Designing a nanobody against a KaiB domain

How do you cover a surface that is oily in one spot and charged in the next? This site, on a KaiB domain-containing protein from Bacteroidota, mixes hydrocarbon side chains with charges and exposed backbone, and every polar group a binder covers must give up water. The structures and outcomes we will follow come from a structural model, so they are plausible predictions that no experiment has checked.

Here is the target: MEPLLDPADGPEEAAGPEYLLHLYITGATNNSTRAVRNIKEICEEHLKGRYELLIVDVYQQPELAQEKDLIGVPTLIKLRPGLVRRMVGDFSDRERVLKALGVIPPATVIGNE

Here is the starting nanobody: DVQLVESGGGLVQAGGSLRVSCAASGRTSSIQVMGWFRQAPGKEREFVAAITWIGGDTYYADSVKGRFTISRDSAKNTVYLQMNSLKPEDTAVYYCAAGHLLYITRISEADVYDYWGQGTQVTVSS

Here is the predicted structure of the unmutated complex.
């Protein structure tokens, strides 16, 4: 019996992209259009070559939205890396989005002792 | 369901221009992306160009950048591919494709498109 399993053939590749992002919108409204533009700009500026972005129109594919427990739209969901994170809005605050995506560190919580 | 019908293919001299069209019918409100693929004899189908419904962003294969322009008329649910400076290597059957999900970073992959037309032949003579 062979005691060790070989690593995957060739260079180790992550299963899919490092960042997996889903953006849920409601049609071609101004809010939805801003959200799409803002997320694409952020991803191309900070995550180029490292992300996958799926855009789902909830009005056209309501079955895809049912399983996501959406509390509002537009909603961005980061599925990878790390913990699943969800954000609602048009994503005009770039620093807030970058923090939620884990591209820059979140603000430190100041505790009382 | 969505039906896609291509038109405008034909024979053209090298260096010439041709415009192909793709008309979508049926449940077209679900379309989020439309694009063009092409297949030459003995070769695999390859991505040419795509346009998104929201945002109107365009994407091109490197081999056609600067020569081909994709555009759309959303009122008619029609997408156009203007092909300029045509080369014999552009000879292929051109297929229109449409998807109801928009995979921004996979837009050049055939398997993310749900609907396909029958194709229109473009032949570029030397």
């Amino acid at each position: 019996m062979e005691p060790l399993l070989d690593p995957a053939d060739g260079p180790e590749e992550a299963a899919g992209p490092e960042y997996l992002l889903h953006l849920y919108i409601t049609g071609a409204t101004n809010n939805s259009t801003r959200a799409v533009r803002n997320i694409k700009e952020i991803c191309e500026e900070h995550l180029k070559g490292r992300y996958e972005l799926l855009i789902v129109d909830v009005y056209q594919q309501p079955e895809l939205a049912q399983e996501k427990d959406l509390i509002g739209v537009p909603t961005l969901i980061k599925l990878r890396p790390g913990l699943v994170r969800r954000m609602v809005g048009d994503f005009s605050d770039r620093e807030r989005v970058l923090k939620a995506l884990g591209v820059i560190p979140p603000a430190t919580v100041i505790g009382n002792e | 369901d969505v039906q896609l019908v291509e038109s405008g293919g034909g024979l053209v001299q090298a260096g010439g221009s041709l415009r192909v069209s793709c008309a979508a019918s049926g449940r077209t409100s679900s379309i989020q992306v439309m694009g063009w693929f092409r297949q030459a004899p003995g070769k695999e189908r390859e991505f040419v160009a795509a346009i998104t419904w929201i945002g109107g962003d365009t994407y091109y294969a490197d081999s056609v950048k600067g020569r081909f322009t994709i555009s759309r008329d959303s009122a008619k649910n029609t997408v156009y591919l203007q092909m300029n400076s045509l080369k014999p290597e552009d000879t292929a059957v051109y297929y229109c494709a449409a998807g109801h999900l928009l995979y921004i970073t996979r837009i050049s992959e055939a398997d993310v498109y749900d609907y396909w037309g029958q194709g229109t032949q473009v032949t570029v003579s030397s």

Numbering runs sequentially along each chain, without an antibody scheme. At the outset, the binder's CDR3 loop pairs with a target strand at Leu53 and Ile55, CDR2 reaches target Ile25, Ala28 and Lys40, and CDR1 meets target Gln60. This design is our first running best, and each mutant is built on and compared with the running best of the moment.

1. We begin in the binder's CDR2, with isoleucine in place of Gly55, which has no steady target contact. The predicted effect is strongly positive, giving us a new running best. The isoleucine rests against target Ile25 and Ala28, while binder Ile54 lets go of Ile25. Burying hydrocarbon where there was no side chain probably explains the gain.

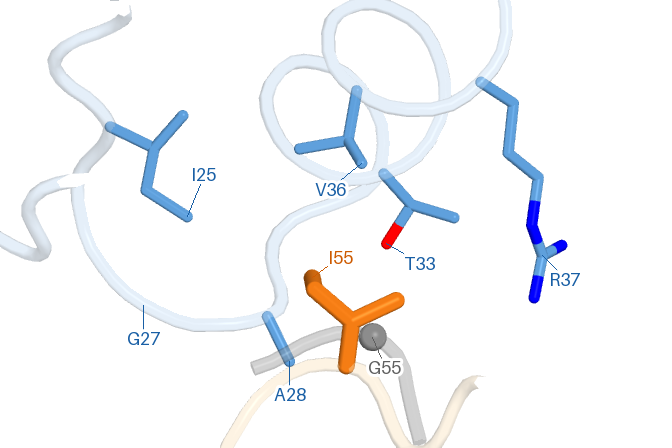
Isoleucine (orange) in place of binder Gly55 (gray, overlaid on the new pose), with target Ile25, Ala28 and Val36 among the residues in blue. These views use one predicted model apiece and draw its polar contacts as dashes; the discussion ignores those that don't recur across predictions.

2. Next come leucine in place of binder Gln32, which touches target Gln61, and leucine in place of binder Ile104, which touches target Lys40 and Ile55 and pairs with Leu53's backbone. The predicted effect is large and positive, so both carry forward. Leu32 lies against target Asp57, and Leu104 keeps the backbone bond while contacting target Lys40 and Leu53. Binder Ile54 regains target Ile25 and reaches Val36, where binder Ile55 also moves. Better nonpolar packing may be responsible, but neither substitution can claim it alone.

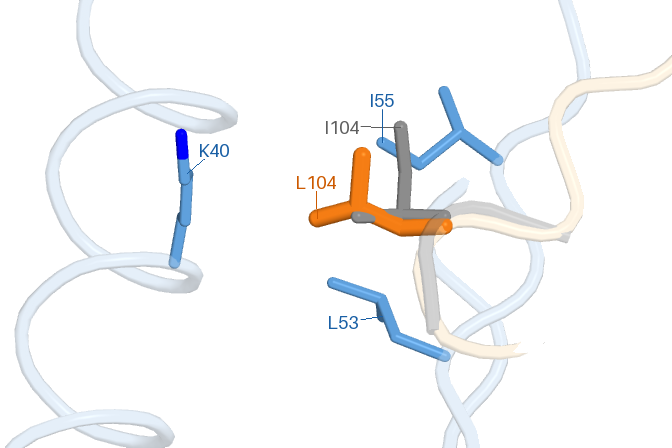
Leucine in place of binder Ile104, with target Lys40, Leu53 and Ile55.

3. Now we try glutamate in place of binder Asp57, which salt-bridges target Lys40, and glutamine in place of binder Leu104, which lies against target Lys40 and Leu53. Here the predicted effect is negative. Glu57 keeps the bridge but loses the accompanying packing, and Gln104 keeps leucine's partners. Either a more flexible acid or an amide among hydrocarbon could be the cost.

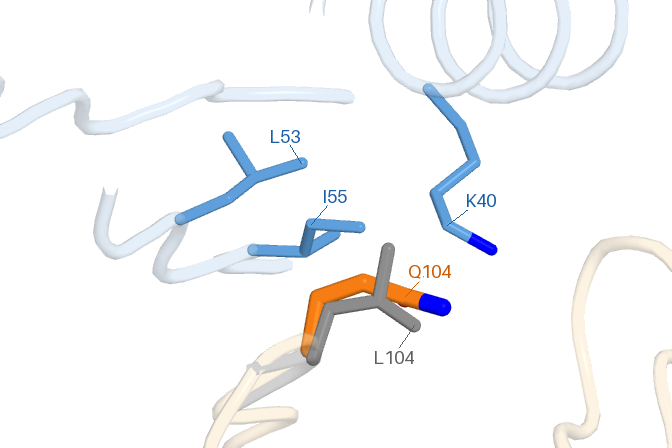
Glutamine in place of binder Leu104, with target Lys40, Leu53 and Ile55.

4. This mutant has phenylalanine in place of binder His100, which only grazes target Gln61, and valine in place of binder Leu102, which packs and pairs backbones with target Ile55. The pair has a negative predicted effect. Both positions keep their contacts, but binder Thr105 loses a hydrogen bond to target Leu53, and binder Arg106 stops packing against target Glu52. The disturbance may travel along the loop.

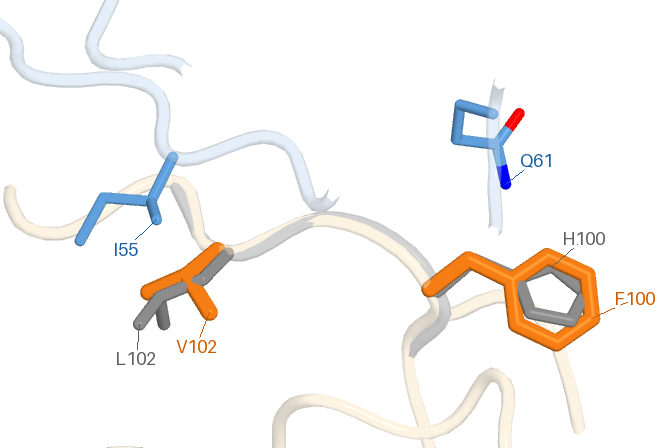
Valine in place of binder Leu102 and phenylalanine in place of binder His100, with target Ile55 and Gln61.

5. We put lysine in place of binder His100, at the fringe of target Gln61, and histidine in place of binder Tyr103, which rests on target Leu54. The predicted effect is positive, and this becomes the running best. The new side chains keep the same partners, while binder Leu101 gains contact with target Leu54. Perhaps the smaller ring makes room, though the two substitutions are not separated.

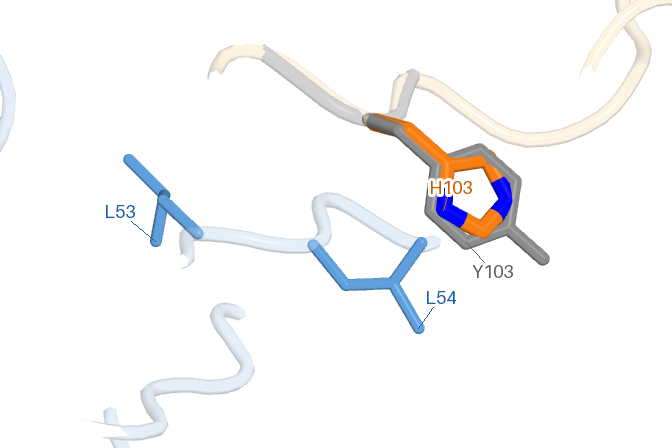
Histidine in place of binder Tyr103, with target Leu53 and Leu54.

6. Consider tyrosine in place of binder Leu102, the partner of target Ile55, with leucine in place of binder Thr105, which touches target Tyr51 and Glu52 and hydrogen-bonds to Leu53's backbone. The predicted effect is strongly negative. Tyr102 still pairs with target Ile55, but Leu105 retains only Tyr51. Losing threonine's hydroxyl is a plausible cost, and the bulky ring may add another.

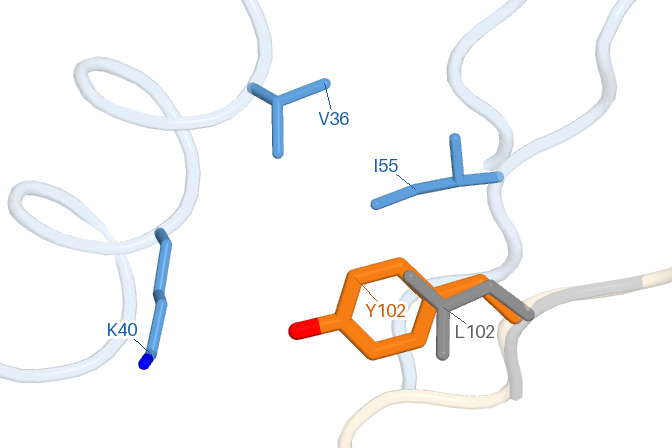
Tyrosine in place of binder Leu102, with target Val36, Lys40 and Ile55.

7. Take asparagine in place of binder Leu32, which leans on target Asp57, and isoleucine in place of binder His103, which leans on target Leu54. A large negative effect is predicted. The pose shifts: Asn32 hydrogen-bonds to target Gln61, Ile103 meets target Glu52, and binder Asp57 loses its salt bridge to target Lys40. The new contacts apparently cannot repay the old ones.

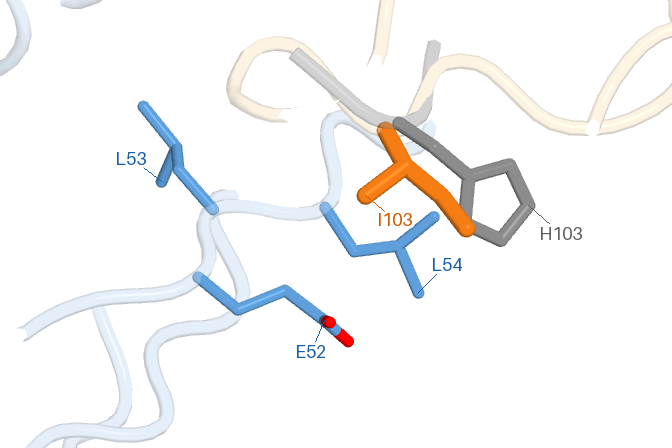
Isoleucine in place of binder His103, with target Glu52, Leu53 and Leu54.

8. Back in CDR2, we have aspartate in place of binder Tyr59, which hydrogen-bonds to target Lys40. The predicted effect is neutral, and the running best stays. Asp59 finds no steady partner, despite having a charge suited to lysine. The tyrosine's bond seems dispensable, perhaps because binder Asp57 already engages that lysine.

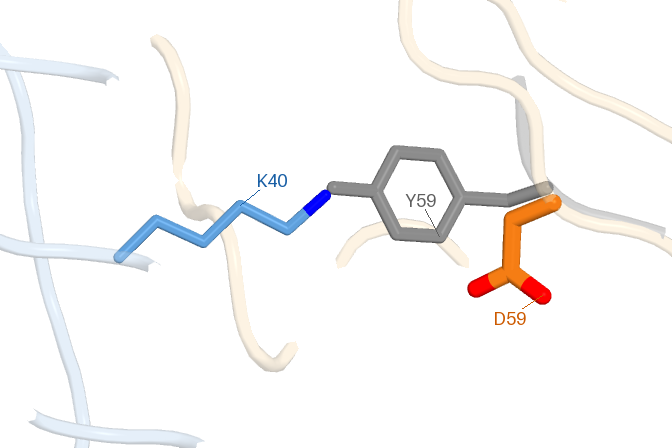
Aspartate in place of binder Tyr59, with target Lys40.

9. What about histidine in place of binder Leu32, beside target Asp57? The predicted effect is negative. Histidine hydrogen-bonds to that aspartate and touches target Gln60 too, so lost contacts are not the explanation. The new bond may fail to repay the cost of stripping water from both partners.

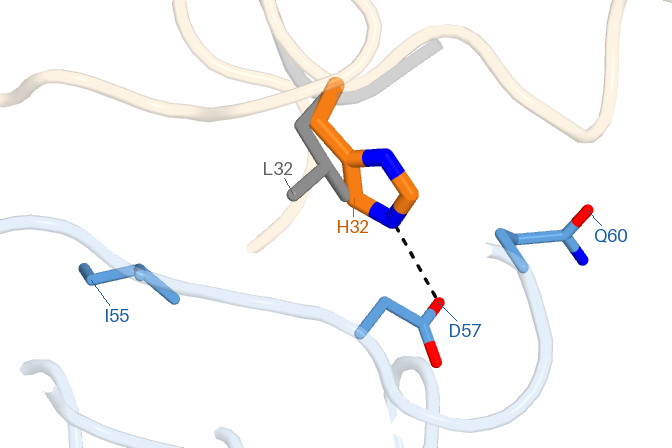
Histidine in place of binder Leu32, with target Ile55, Asp57 and Gln60.

10. Here we combine asparagine in place of binder Ser29, which brushes target Gln60, with leucine in place of binder Tyr59, which bonds to target Lys40. The predicted effect is negligible, and neither is kept. Asn29 stays marginal and Leu59 has no steady contact, again suggesting that the tyrosine contributes little.

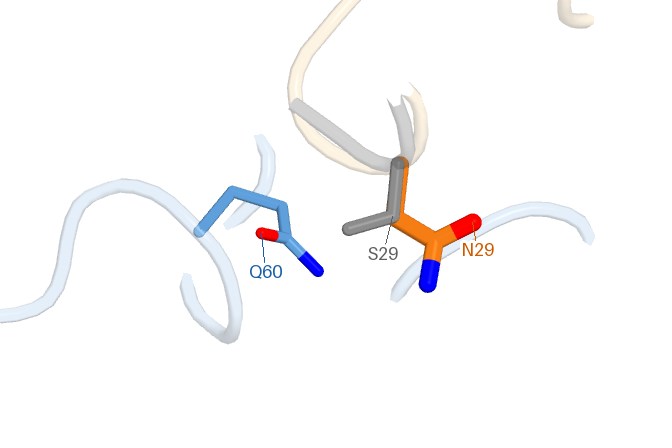
Asparagine in place of binder Ser29, with target Gln60.

11. In CDR3, we try isoleucine in place of binder Leu101, which nestles among target Leu54, Val56, Gln61 and Leu64, and tyrosine in place of binder Arg106, which salt-bridges target Glu52. The predicted effect is sharply negative. Ile101 reaches only Leu54, and Tyr106 touches Glu52 without a charge to offer. Both poorer shape and the missing ion pair could matter.

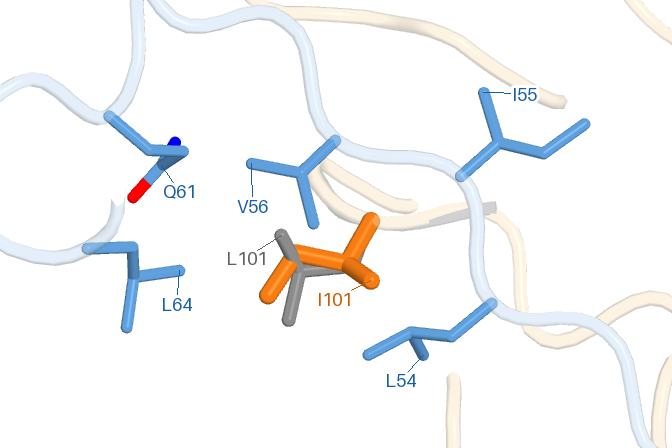
Isoleucine in place of binder Leu101, with target Leu54, Val56, Gln61 and Leu64.

12. Now take serine in place of binder Ile54, which covers target Ile25, Ala28 and Val36. This substitution has a large negative predicted effect. Serine barely reaches Ala28, and binder Asp57 stops packing against target Lys40. A small polar group probably leaves the oily patch uncovered.

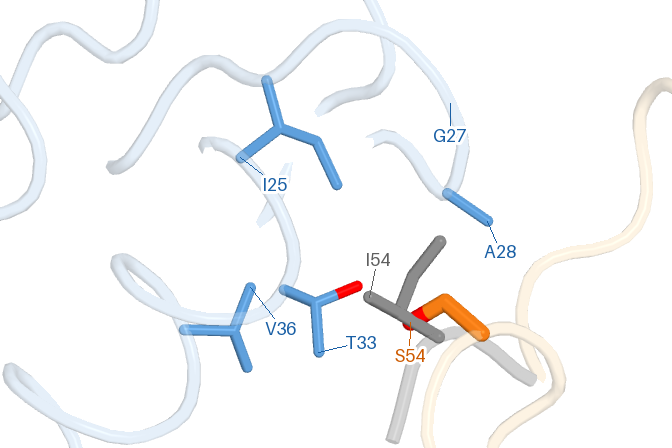
Serine in place of binder Ile54, with target Ile25, Ala28 and Val36.

13. We turn to tyrosine in place of binder Thr105, which contacts target Tyr51, Glu52 and the backbone of Leu53. The predicted effect is strongly negative. The ring keeps Tyr51 and Glu52 and adds target Gly49, but the hydrogen bond disappears, as it did with leucine. A hydroxyl held close to the backbone seems worth more here than extra surface.

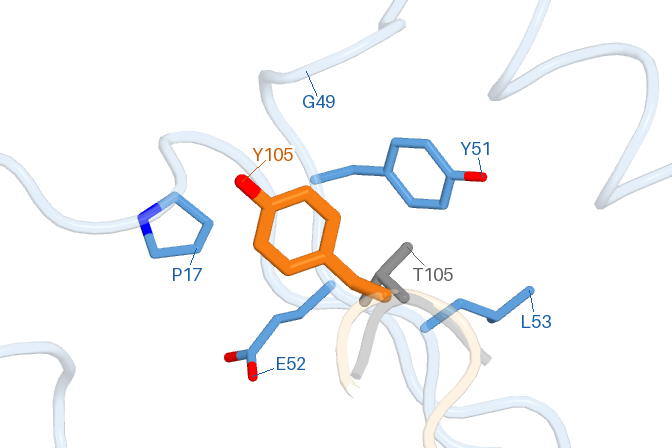
Tyrosine in place of binder Thr105, with target Gly49, Tyr51, Glu52 and Leu53.

14. Next is glycine in place of binder Ser29, in glancing contact with target Gln60. Essentially no effect is predicted, so we keep serine. Glycine touches Gln60 just as lightly, suggesting that this side chain does little.

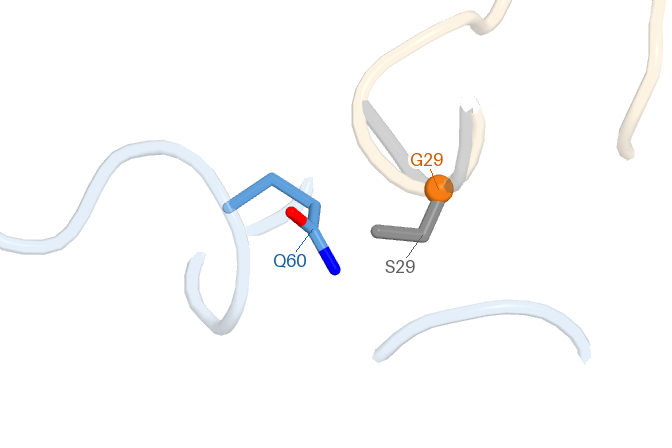
Glycine in place of binder Ser29, with target Gln60.

15. We pair glycine in place of binder Ser29, near target Gln60, with glycine in place of binder Leu32, which lies against target Asp57. The predicted effect is large and negative. Gly29 makes a backbone hydrogen bond to Gln60, but Gly32 has no steady contact. Since Gly29 alone is neutral, removing the leucine is the likely cause, through lost packing or a floppier loop.

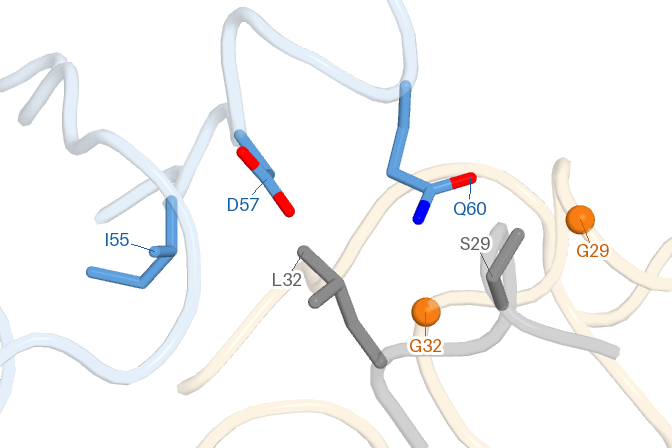
Glycines in place of binder Leu32 and Ser29, with target Ile55, Asp57 and Gln60.

16. This mutant carries tyrosine in place of binder Ser30, which touches target Gln60, and arginine in place of binder Leu32, next to target Asp57. Their joint predicted effect is strongly negative. Arg32 salt-bridges that aspartate and Tyr30 makes a backbone bond to Gln60, yet binder Ile54, Asp57 and Leu101 each lose some packing. The larger side chains may unseat the other loops.

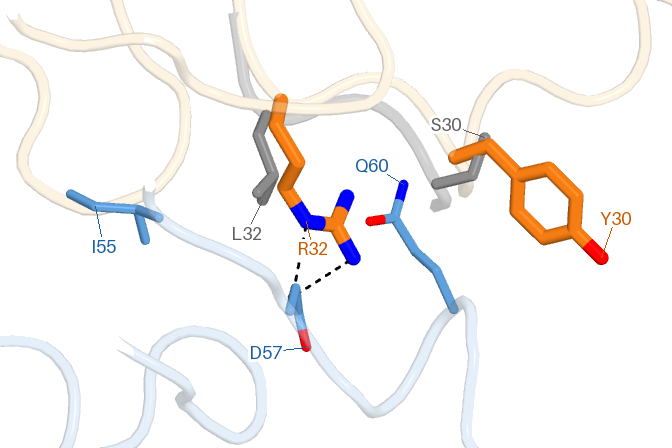
Arginine in place of binder Leu32 and tyrosine in place of binder Ser30, with target Ile55, Asp57 and Gln60.

17. We try lysine in place of binder Leu102, which packs and pairs backbones with target Ile55. The predicted effect is strongly negative, and the pose is too uncertain to describe new contacts. A charge against this nonpolar surface would plausibly be costly.

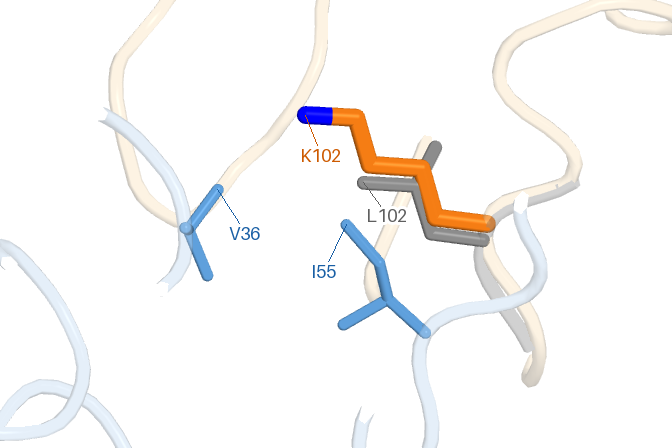
Lysine in place of binder Leu102, with target Val36 and Ile55.

The overall best is mutant 5, carrying Leu32, Ile55, Lys100, His103 and Leu104. It is predicted to be far better than the start, with a confidently modelled interface.

Here is its sequence: DVQLVESGGGLVQAGGSLRVSCAASGRTSSILVMGWFRQAPGKEREFVAAITWIIGDTYYADSVKGRFTISRDSAKNTVYLQMNSLKPEDTAVYYCAAGKLLHLTRISEADVYDYWGQGTQVTVSS

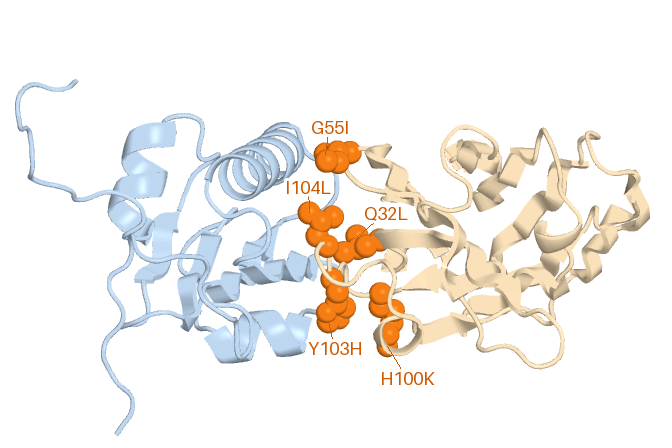
The final complex, with the target pale blue, the binder pale orange and the side chains that differ from the start as orange spheres.

So what does this target want? The predictions favor a CDR3 that pairs backbones with the target strand through binder positions 102 and 104, both leucines, with binder Leu101 and His103 over target Leu54 and binder Thr105 offering its small hydroxyl to target Leu53. In CDR2, they favor hydrophobic bulk at binder positions 54 and 55, covering target Ile25, Ala28 and the helix around Val36. In CDR1, leucine fares best at binder position 32, even beside an aspartate.

The favored design also pairs binder Asp57 with target Lys40 and binder Arg106 with target Glu52, though neither salt bridge, nor Leu101, His103 or Leu104, is tested alone. Binder positions 29 and 59 tolerate the changes tried. The predictions argue against a small polar residue at binder position 54, lysine at 102, bulk at 105, and giving up Leu32 for glycine or for a new polar contact.